The target is a DUF4440 domain-containing protein from Sphingobacteriaceae.

Target sequence: MEREILKLEEQIVAAILSSDVAVLDHVLHDQLVFVNHLGMTLSKKQDLAPHITGDLKITGLVASDLQLRVFGDTCVVLVTKDIRGSYLNQPFDSKLKFTRIWKSFDGNWKVIAASSVPVG

Starting minibinder: RPHISPQSRRIVEILFEQAKEAVRRGDPSARRIVARIYRRLDAEGAIELAPDLIREFLPELPDPEEREINREVIREFALFST

Predicted starting complex, target first:
């Protein structure tokens, strides 16, 4: 269970680095709600759009301080991510702490909610 | 096809200028101004226009100082995935 979520979290990292929208589409629930670091509530489609268009390219993604809390068919993940990439061809780096909610649907874990806040 | 009203476009243009001025000053308010731009676009169902508006109002400029100001503002617009 914890091992399965850890593998899924690693799959998300790899998918983001390669802009593998098919993997992201699979692990994100269609009704995902994401509150980003600007305080915006984004849908799954809005969350994926910069990867689909190529406007966002992530070239470095290092996770730290990962914590899991399992509540039956629900798992809360906390993780800090150091992010490097480009947006509209402009290089940036950022450090965000994510809260991610996973829920199991007949043994298939999906992300149903997430939020991020800036750190340091 | 999403559109913004001429009034909202003028407000957004002013906010782009304010974000650049905040960066020139070293004022950390640029993030809050970018959030206001997104909220104005969201209110009109026009968030998907943001990349086009960013390209229009924050172009690559030949002056290195102005180029870096634009780059810093663009950084605040990145919408990260989960």
């Amino acid at each position: 269970m914890e091992r399965e979520i850890l593998k899924l979290e690693e799959q998300i990292v790899a998918a983001i680095l390669s802009s593998d929208v098919a993997v992201l589409d699979h692990v994100l629930h269609d009704q995902l709600v994401f509150v980003n670091h600007l305080g915006m509530t984004l849908s799954k489609k809005q969350d994926l759009a910069p990867h689909i268009t190529g406007d966002l390219k992530i070239t470095g993604l290092v996770a730290s301080d990962l914590q899991l809390r399992v509540f039956g068919d629900t798992c809360v993940v906390l993780v800090t991510k150091d992010i490097r990439g480009s947006y509209l061809n402009q290089p940036f780096d950022s450090k965000l702490k994510f809260t991610r909610i996973w829920k199991s649907f007949d043994g298939n874990w999906k992300v149903i909610a997430a939020s991020s806040v800036p750190v340091g | 096809r999403p559109h913004i009203s001429p009034q909202s476009r003028r407000i957004v243009e002013i906010l782009f200028e304010q974000a650049k001025e905040a960066v020139r000053r070293g004022d950390p308010s640029a993030r809050r101004i970018v959030a206001r731009i997104y909220r104005r676009l969201d209110a009109e169902g026009a968030i998907e226009l943001a990349p086009d508006l960013i390209r229009e109002f924050l172009p690559e400029l030949p002056d290195p100082e102005e180029r870096e100001i634009n780059r810093e503002v663009i950084r605040e617009f990145a919408l990260f995935s989960t």

All structures and outcomes described here are computed predictions, and none has been confirmed by experiment.

## Trial 1

A30L+R31M+I74T sharply decreases predicted affinity relative to the starting design, which remains the parent. In the parent, R31 on helix 2 rests against target L38, I74 on helix 4 meets target Q90, and A30 has no lasting contact. The variant cannot be placed reliably on the target, so its contacts cannot tell us which change does the damage.

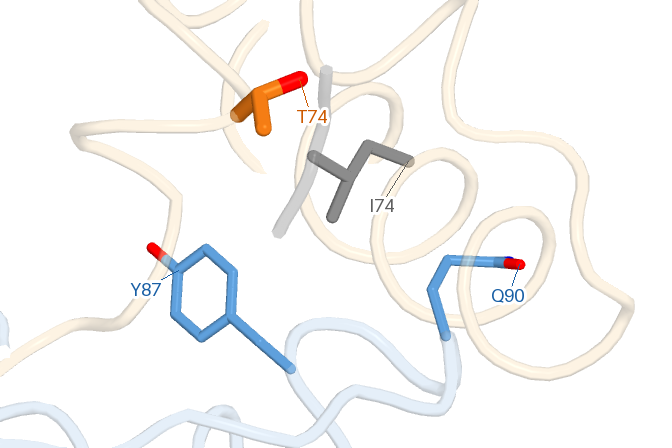
I74T near target Y87 and Q90, with the variant laid onto the parent's pose, the old side chain gray, the new one orange and target residues blue. Throughout, dashed lines are the polar contacts of just the one model drawn; a bond that most other predictions lack is treated as absent in the text.

## Trial 2

With I74T alone, predicted affinity is essentially unchanged, and the parent stays. The smaller, more polar threonine still lies against target Q90 and also touches target L88. The loss in trial 1 therefore probably comes from A30L, R31M or the combination.

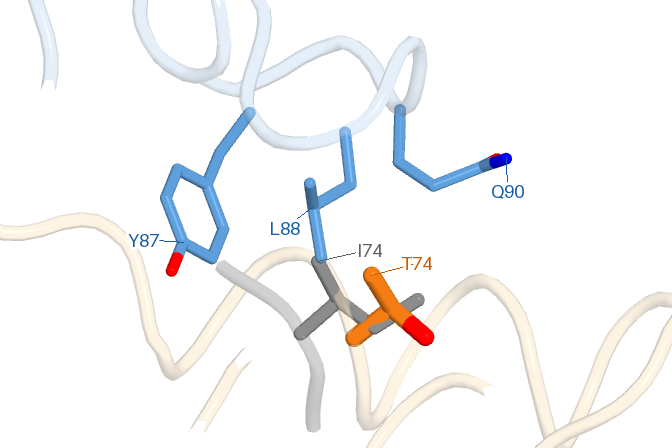
I74T beside target Y87, L88 and Q90.

## Trial 3

Q7E leaves predicted affinity about where it was and is not kept. Neither glutamine nor glutamate at this helix 1 position holds a contact with the target. Elsewhere, binder F80 loses touch with target S94, and binder S81 loses its hydrogen bond to target H51, which suggests that neither contact is decisive.

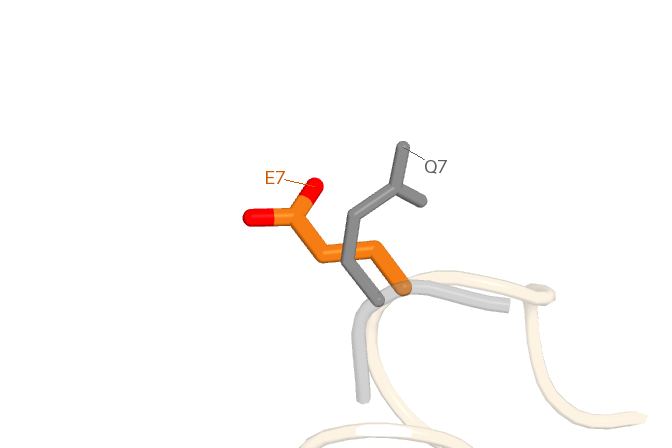
Q7E, with no target residue near enough to be drawn.

## Trial 4

P6G+T82A increases predicted affinity, and the variant becomes the parent. Binder position 6, in helix 1, has no stable contact before or after. At the binder's C-terminus, T82 packs against target L28 and hydrogen-bonds through its side chain to target D47. Alanine gives up both and settles against target F34, while the backbone hydrogen bonds to target D47 and R100 persist.

A methyl group may fit more easily beside the aromatic ring, leaving the polar contacts to the backbone. This makes T82A the likelier contributor, although it is not separated from P6G.

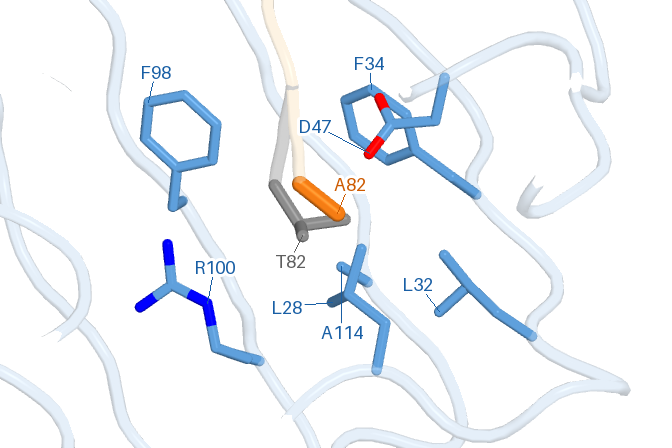
T82A among target residues including L28, F34, D47 and R100.

## Trial 5

R71P+R75V+S81Q brings a large decrease in predicted affinity and is discarded. In the parent, R71 packs against and hydrogen-bonds to target Q90, R75 bonds to the backbone of target P91 and lies on target F92, and S81 bonds to target H51. No dependable pose emerges for the variant. Proline may disrupt helix 4, valine cannot supply arginine's side-chain hydrogen bond, and glutamine needs more room than serine, so any of the three could contribute.

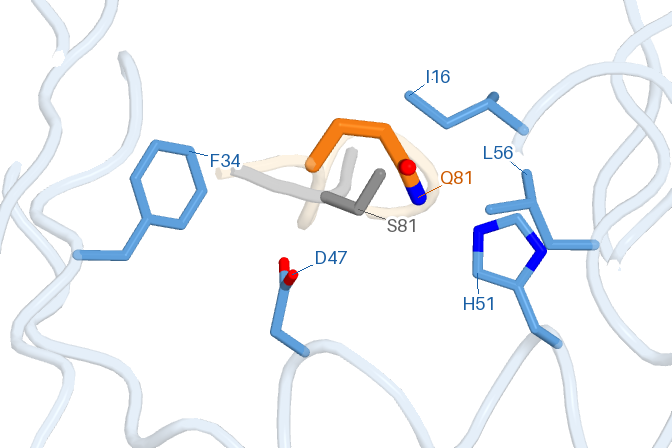
S81Q with target I16, F34, D47, H51 and L56.

## Trial 6

Under I74F+A82W, predicted affinity decreases steeply, so the parent stands. Binder F74 adds target Y87 and L88 to the existing Q90 contact. Binder W82, however, leaves target F34 for I58 and loses the backbone bonds to target D47 and R100. Binder R71 also lets go of target Q90, and binder R75 of target F92. A plausible reading is that the indole is too large for alanine's site and displaces the terminus, though I74F may share the blame.

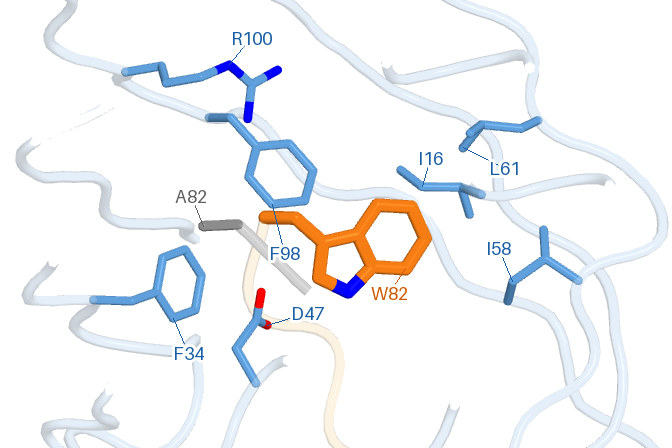
A82W amid target residues including F34, D47, I58 and R100.

## Trial 7

I54F+A82Q greatly decreases predicted affinity and is dropped. The parent's I54, on helix 3, leans on target L88, while its A82 sits against target F34 with the backbone held by target D47 and R100. The variant's placement is too uncertain to give new contacts. Both changes enlarge an interface side chain, so crowding at either site is possible.

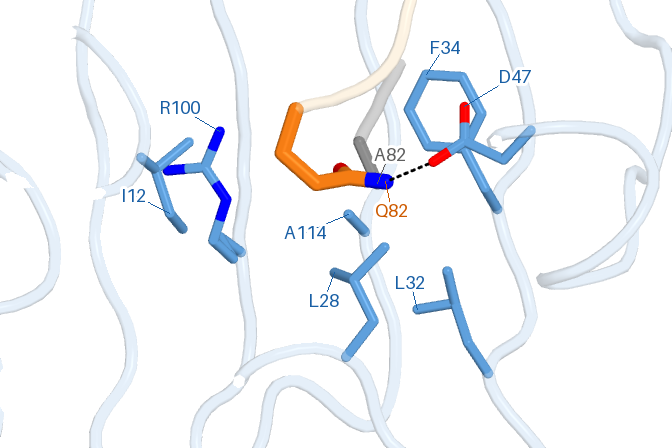
A82Q with nearby target residues, including L28, F34, D47 and R100.

## Trial 8

For R55W+S81Y, the result is a large decrease in predicted affinity, and neither change is kept. Tryptophan on helix 3 trades the salt bridge between binder R55 and target D55 for packing against target L88. Binder Y81 loses serine's hydrogen bond and only grazes target F34, D47, H51, L56 and F98. Binder L79 also comes away from target M40. The new rings apparently do not repay the lost charge pairing and loop packing.

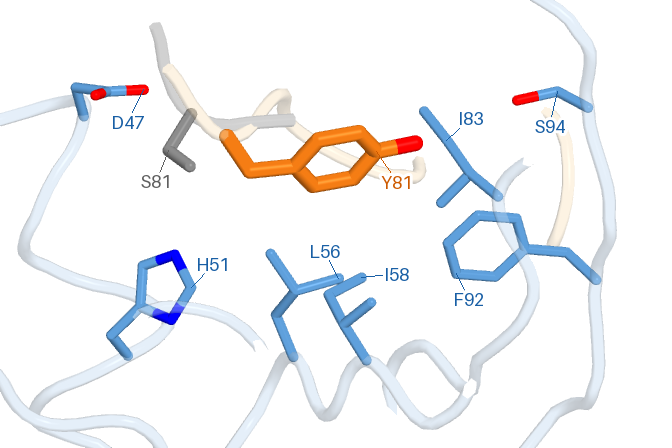
S81Y near target residues including D47, H51 and L56.

## Trial 9

F80P increases predicted affinity and gives a new parent. In the binder's terminal loop, F80 touches target H37, I83, F92, S94 and L96, of which proline retains the hydrophobic I83, F92 and L96. Binder A35 gains contact with target L38, while binder R71 loses its hydrogen bond to target Q90.

This change stands alone, so the credit is its own, even though the residue now touches less of the target. Proline restricts backbone rotation and may hold the loop in a suitable shape while still offering a nonpolar surface.

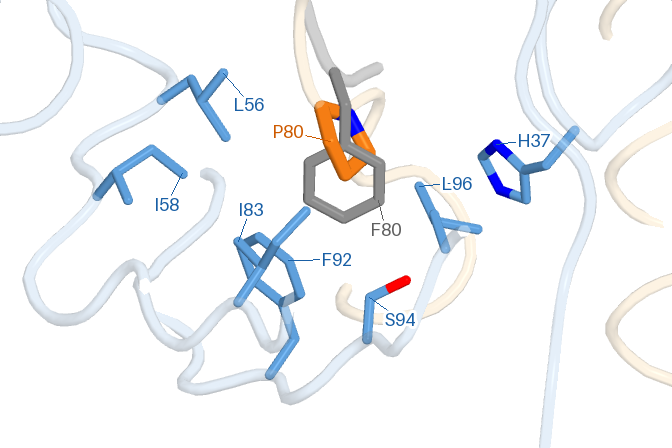
F80P facing target residues including H37, I83, F92, S94 and L96.

## Trial 10

With I74T+P80Y, predicted affinity decreases sharply, and the parent is retained. Binder T74 contacts target L88 and Q90, as isoleucine does. Binder Y80 keeps target I83 and L96 but leaves F92 and reaches I16, I58 and F98, while binder I54 loses target Y87. Since I74T is neutral in trial 2, albeit in an earlier parent, P80Y is the likelier cause. It may both loosen the loop and bring a hydroxyl into hydrophobic surroundings.

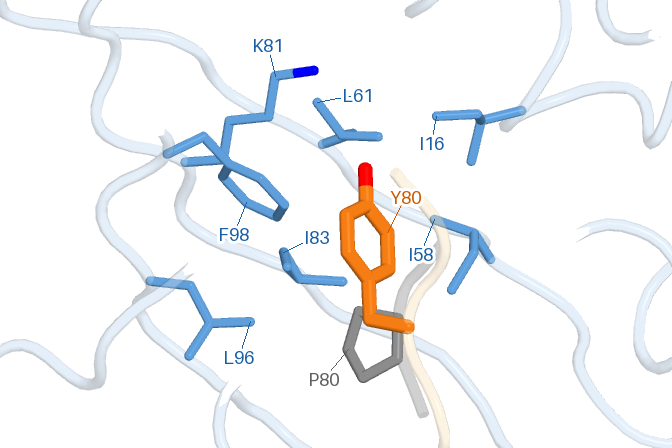
P80Y among target residues including I16, I58, I83, L96 and F98.

## Trial 11

E13R+I54V+R75T yields an increase in predicted affinity, and all three changes pass into the parent. Binder position 13, in helix 1, makes no persistent contact either way. Binder V54 keeps target L88 but gives up Y87. Binder T75 stays on target F92 without arginine's packing and hydrogen bond to target P91.

Binder R71 now bonds to that P91 backbone instead, binder P51 gains target D55, and binder P80 loses target F92. Shorter side chains may let helices 3 and 4 settle differently, but no single change can be credited.

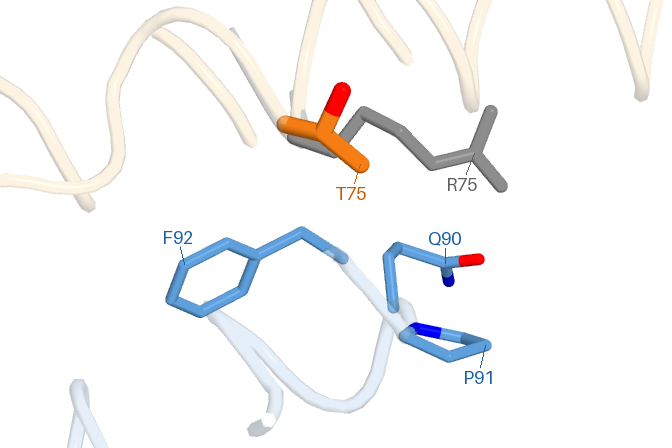
R75T beside target Q90, P91 and F92.

## Trial 12

A50L+S81N decreases predicted affinity by a wide margin and is set aside. Binder position 50, in helix 3, only brushes target Y87 with either side chain. Binder N81 keeps the hydrogen bond to target H51, adds one to the backbone of target D47, and packs against both. These gains do not explain the result. One clue is that binder L79 again loses target M40, hinting that the loop is disturbed.

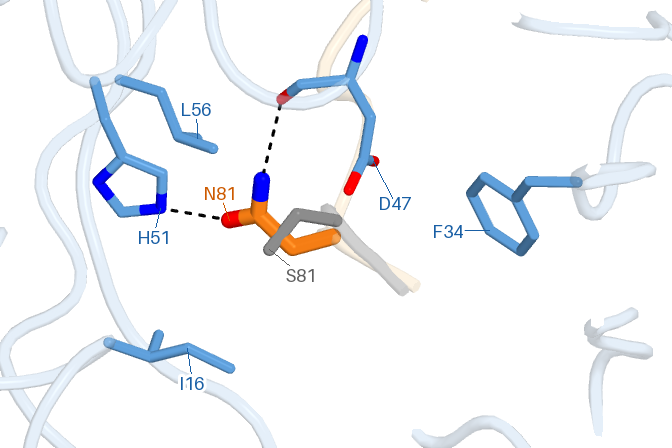
S81N with target I16, F34, D47, H51 and L56.

## Trial 13

After R31E+A82P, predicted affinity decreases greatly, leaving the parent in place. The parent's R31 lies on target L38, and its A82 meets target F34, D47 and R100. The variant has no trustworthy pose for comparison. Proline lacks an amide hydrogen and constrains the chain, which could upset the terminal backbone bonds, while glutamate shortens binder residue 31 and reverses its charge.

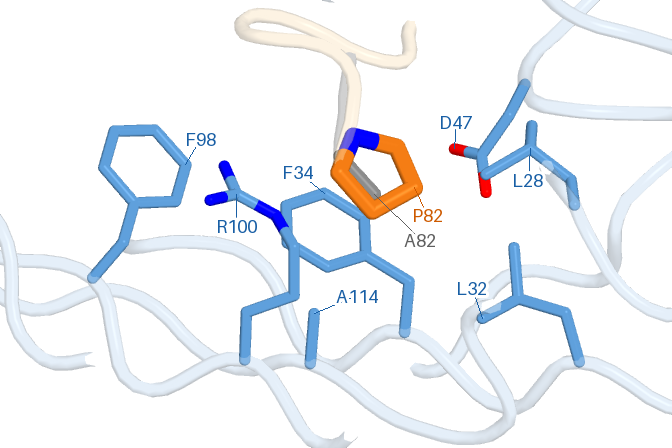
A82P surrounded by target residues including F34, D47 and R100.

## Trial 14

V34L+R71G+I74Y produces a steep decrease in predicted affinity and is not adopted. In the parent, V34 on helix 2 skims target L38, R71 engages target Q90 and P91, and I74 rests on target Y87 and Q90. Where the variant sits is unresolved. Glycine removes a contacting side chain and may weaken helix 4, and the other changes add bulk, but their effects cannot be separated.

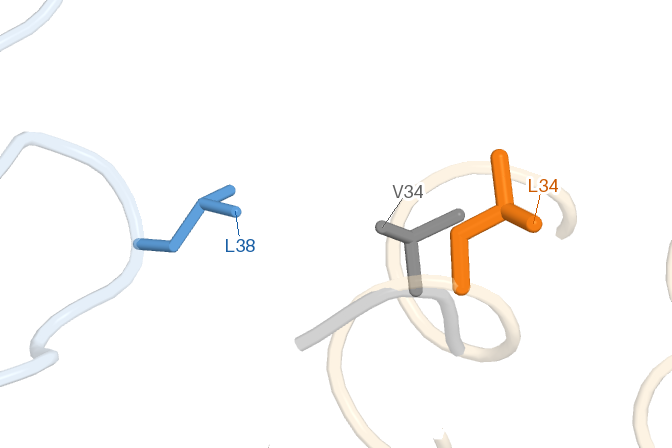
V34L next to target L38, with the variant laid onto the parent's pose.

## Trial 15

S81W alone sharply decreases predicted affinity, so the parent keeps serine. Tryptophan abandons the hydrogen bond to target H51 for packing against target L42, P50 and Y87, and the binder shifts. Binder P80 gains a backbone bond to target N36 and contacts with target H37 and L38. Meanwhile, binder R71, I74 and L79 lose their respective links to target P91, Y87 and M40. The large ring seems to fit only at the expense of the wider interface.

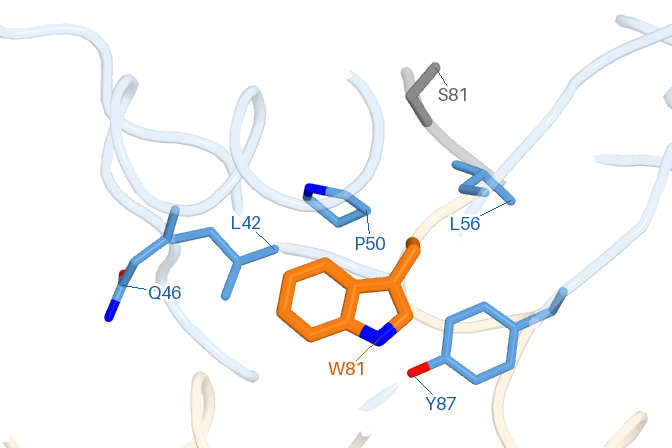
S81W with target L42, Q46, P50, L56 and Y87, the parent laid onto the new pose.

## Trial 16

R31V+R71Y+L79W decreases predicted affinity and is not carried forward. Binder V31 scarcely reaches target L38, on which arginine rests. Binder Y71 keeps target Q90 but loses the bond to the backbone of target P91. Binder W79 retains leucine's contact with target M40 and spreads over target N36, L42, Q46, D47 and P50. Either that broader contact fails to offset the losses, or it is itself unfavorable.

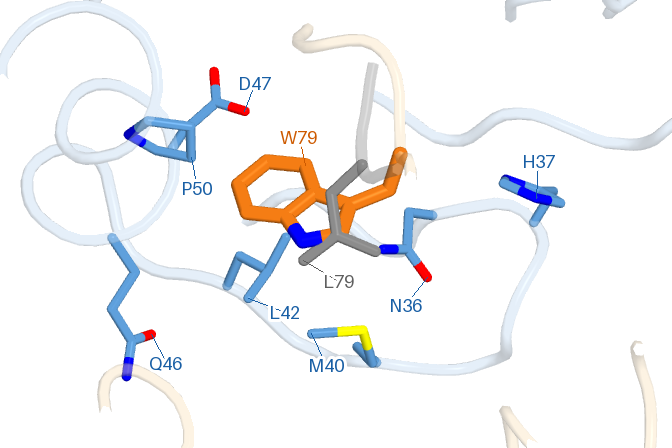
L79W against target residues including N36, M40, L42, Q46, D47 and P50.

## Trial 17

With R71I+E76L, predicted affinity holds roughly steady, and the parent stays. Binder I71 still packs against target Q90 but cannot make arginine's hydrogen bond to target P91. Binder position 76, also in helix 4, has only a glancing contact with target L38 before and after. The P91 bond thus looks dispensable, and its loss alone probably does not explain trial 16.

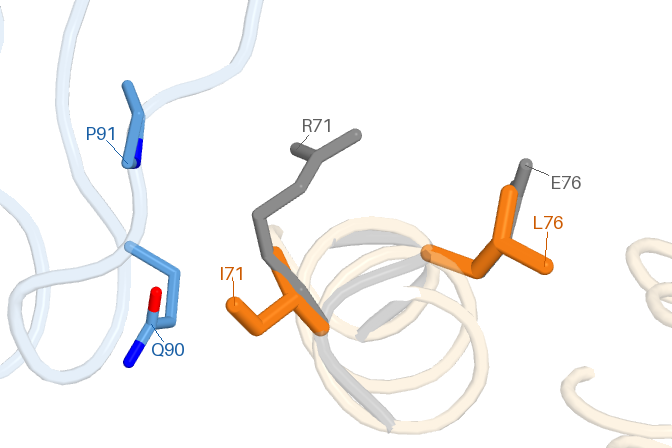
R71I+E76L with target Q90 and P91.

## The resulting design

The best design is the parent established in trial 11, carrying P6G+E13R+I54V+R75T+F80P+T82A. Its predicted affinity is far higher than that of the starting design, and its interface is modelled with confidence.

Final sequence: RPHISGQSRRIVRILFEQAKEAVRRGDPSARRIVARIYRRLDAEGAIELAPDLVREFLPELPDPEEREINREVITEFALPSA

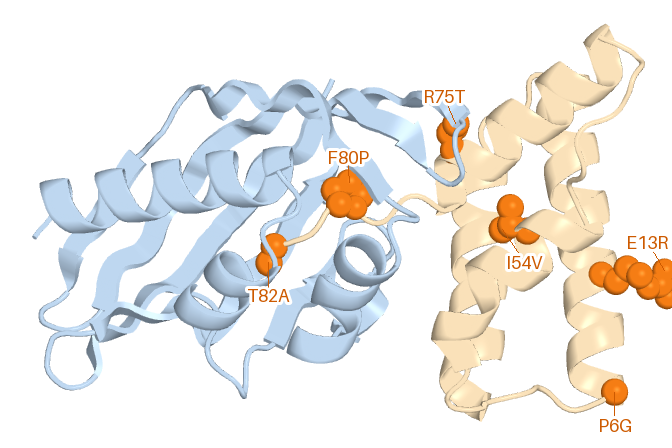
The whole final complex, with the target pale blue, the binder pale orange and side chains that differ from the start as orange spheres.

## What this target wants

The predictions favor a compact terminal loop on the binder. Binder A78 lies against target Y87 and F92, binder L79 against target M40, and a proline at 80 against target I83 and L96. Serine is preferred at 81, beside target H51. Alanine at 82 meets target F34 while its backbone bonds to target D47 and R100.

The helices mostly supply packing. On helix 2, the favored R31, A35 and Y38 cover target L38, with binder Y38 and I47 also meeting target M40. Helix 3 offers the small nonpolar P51 and V54 to target L88, and the positive R55 to target D55. On helix 4, I74 and F77 lie on target Y87, and a short threonine at 75 suffices against target F92. Binder position 71 appears to accept arginine or isoleucine against target Q90, and 74 tolerates threonine in the starting design.

The predictions chiefly argue against bulk at binder positions 80 to 82, with the clearest evidence coming from the single changes F80P and S81W. They also disfavor proline at binder 82, proline or glycine at 71, and replacing R31 or R55, although these appear only in combinations. Overall, they favor small side chains that preserve the loop's fit over large ones that touch more of the target.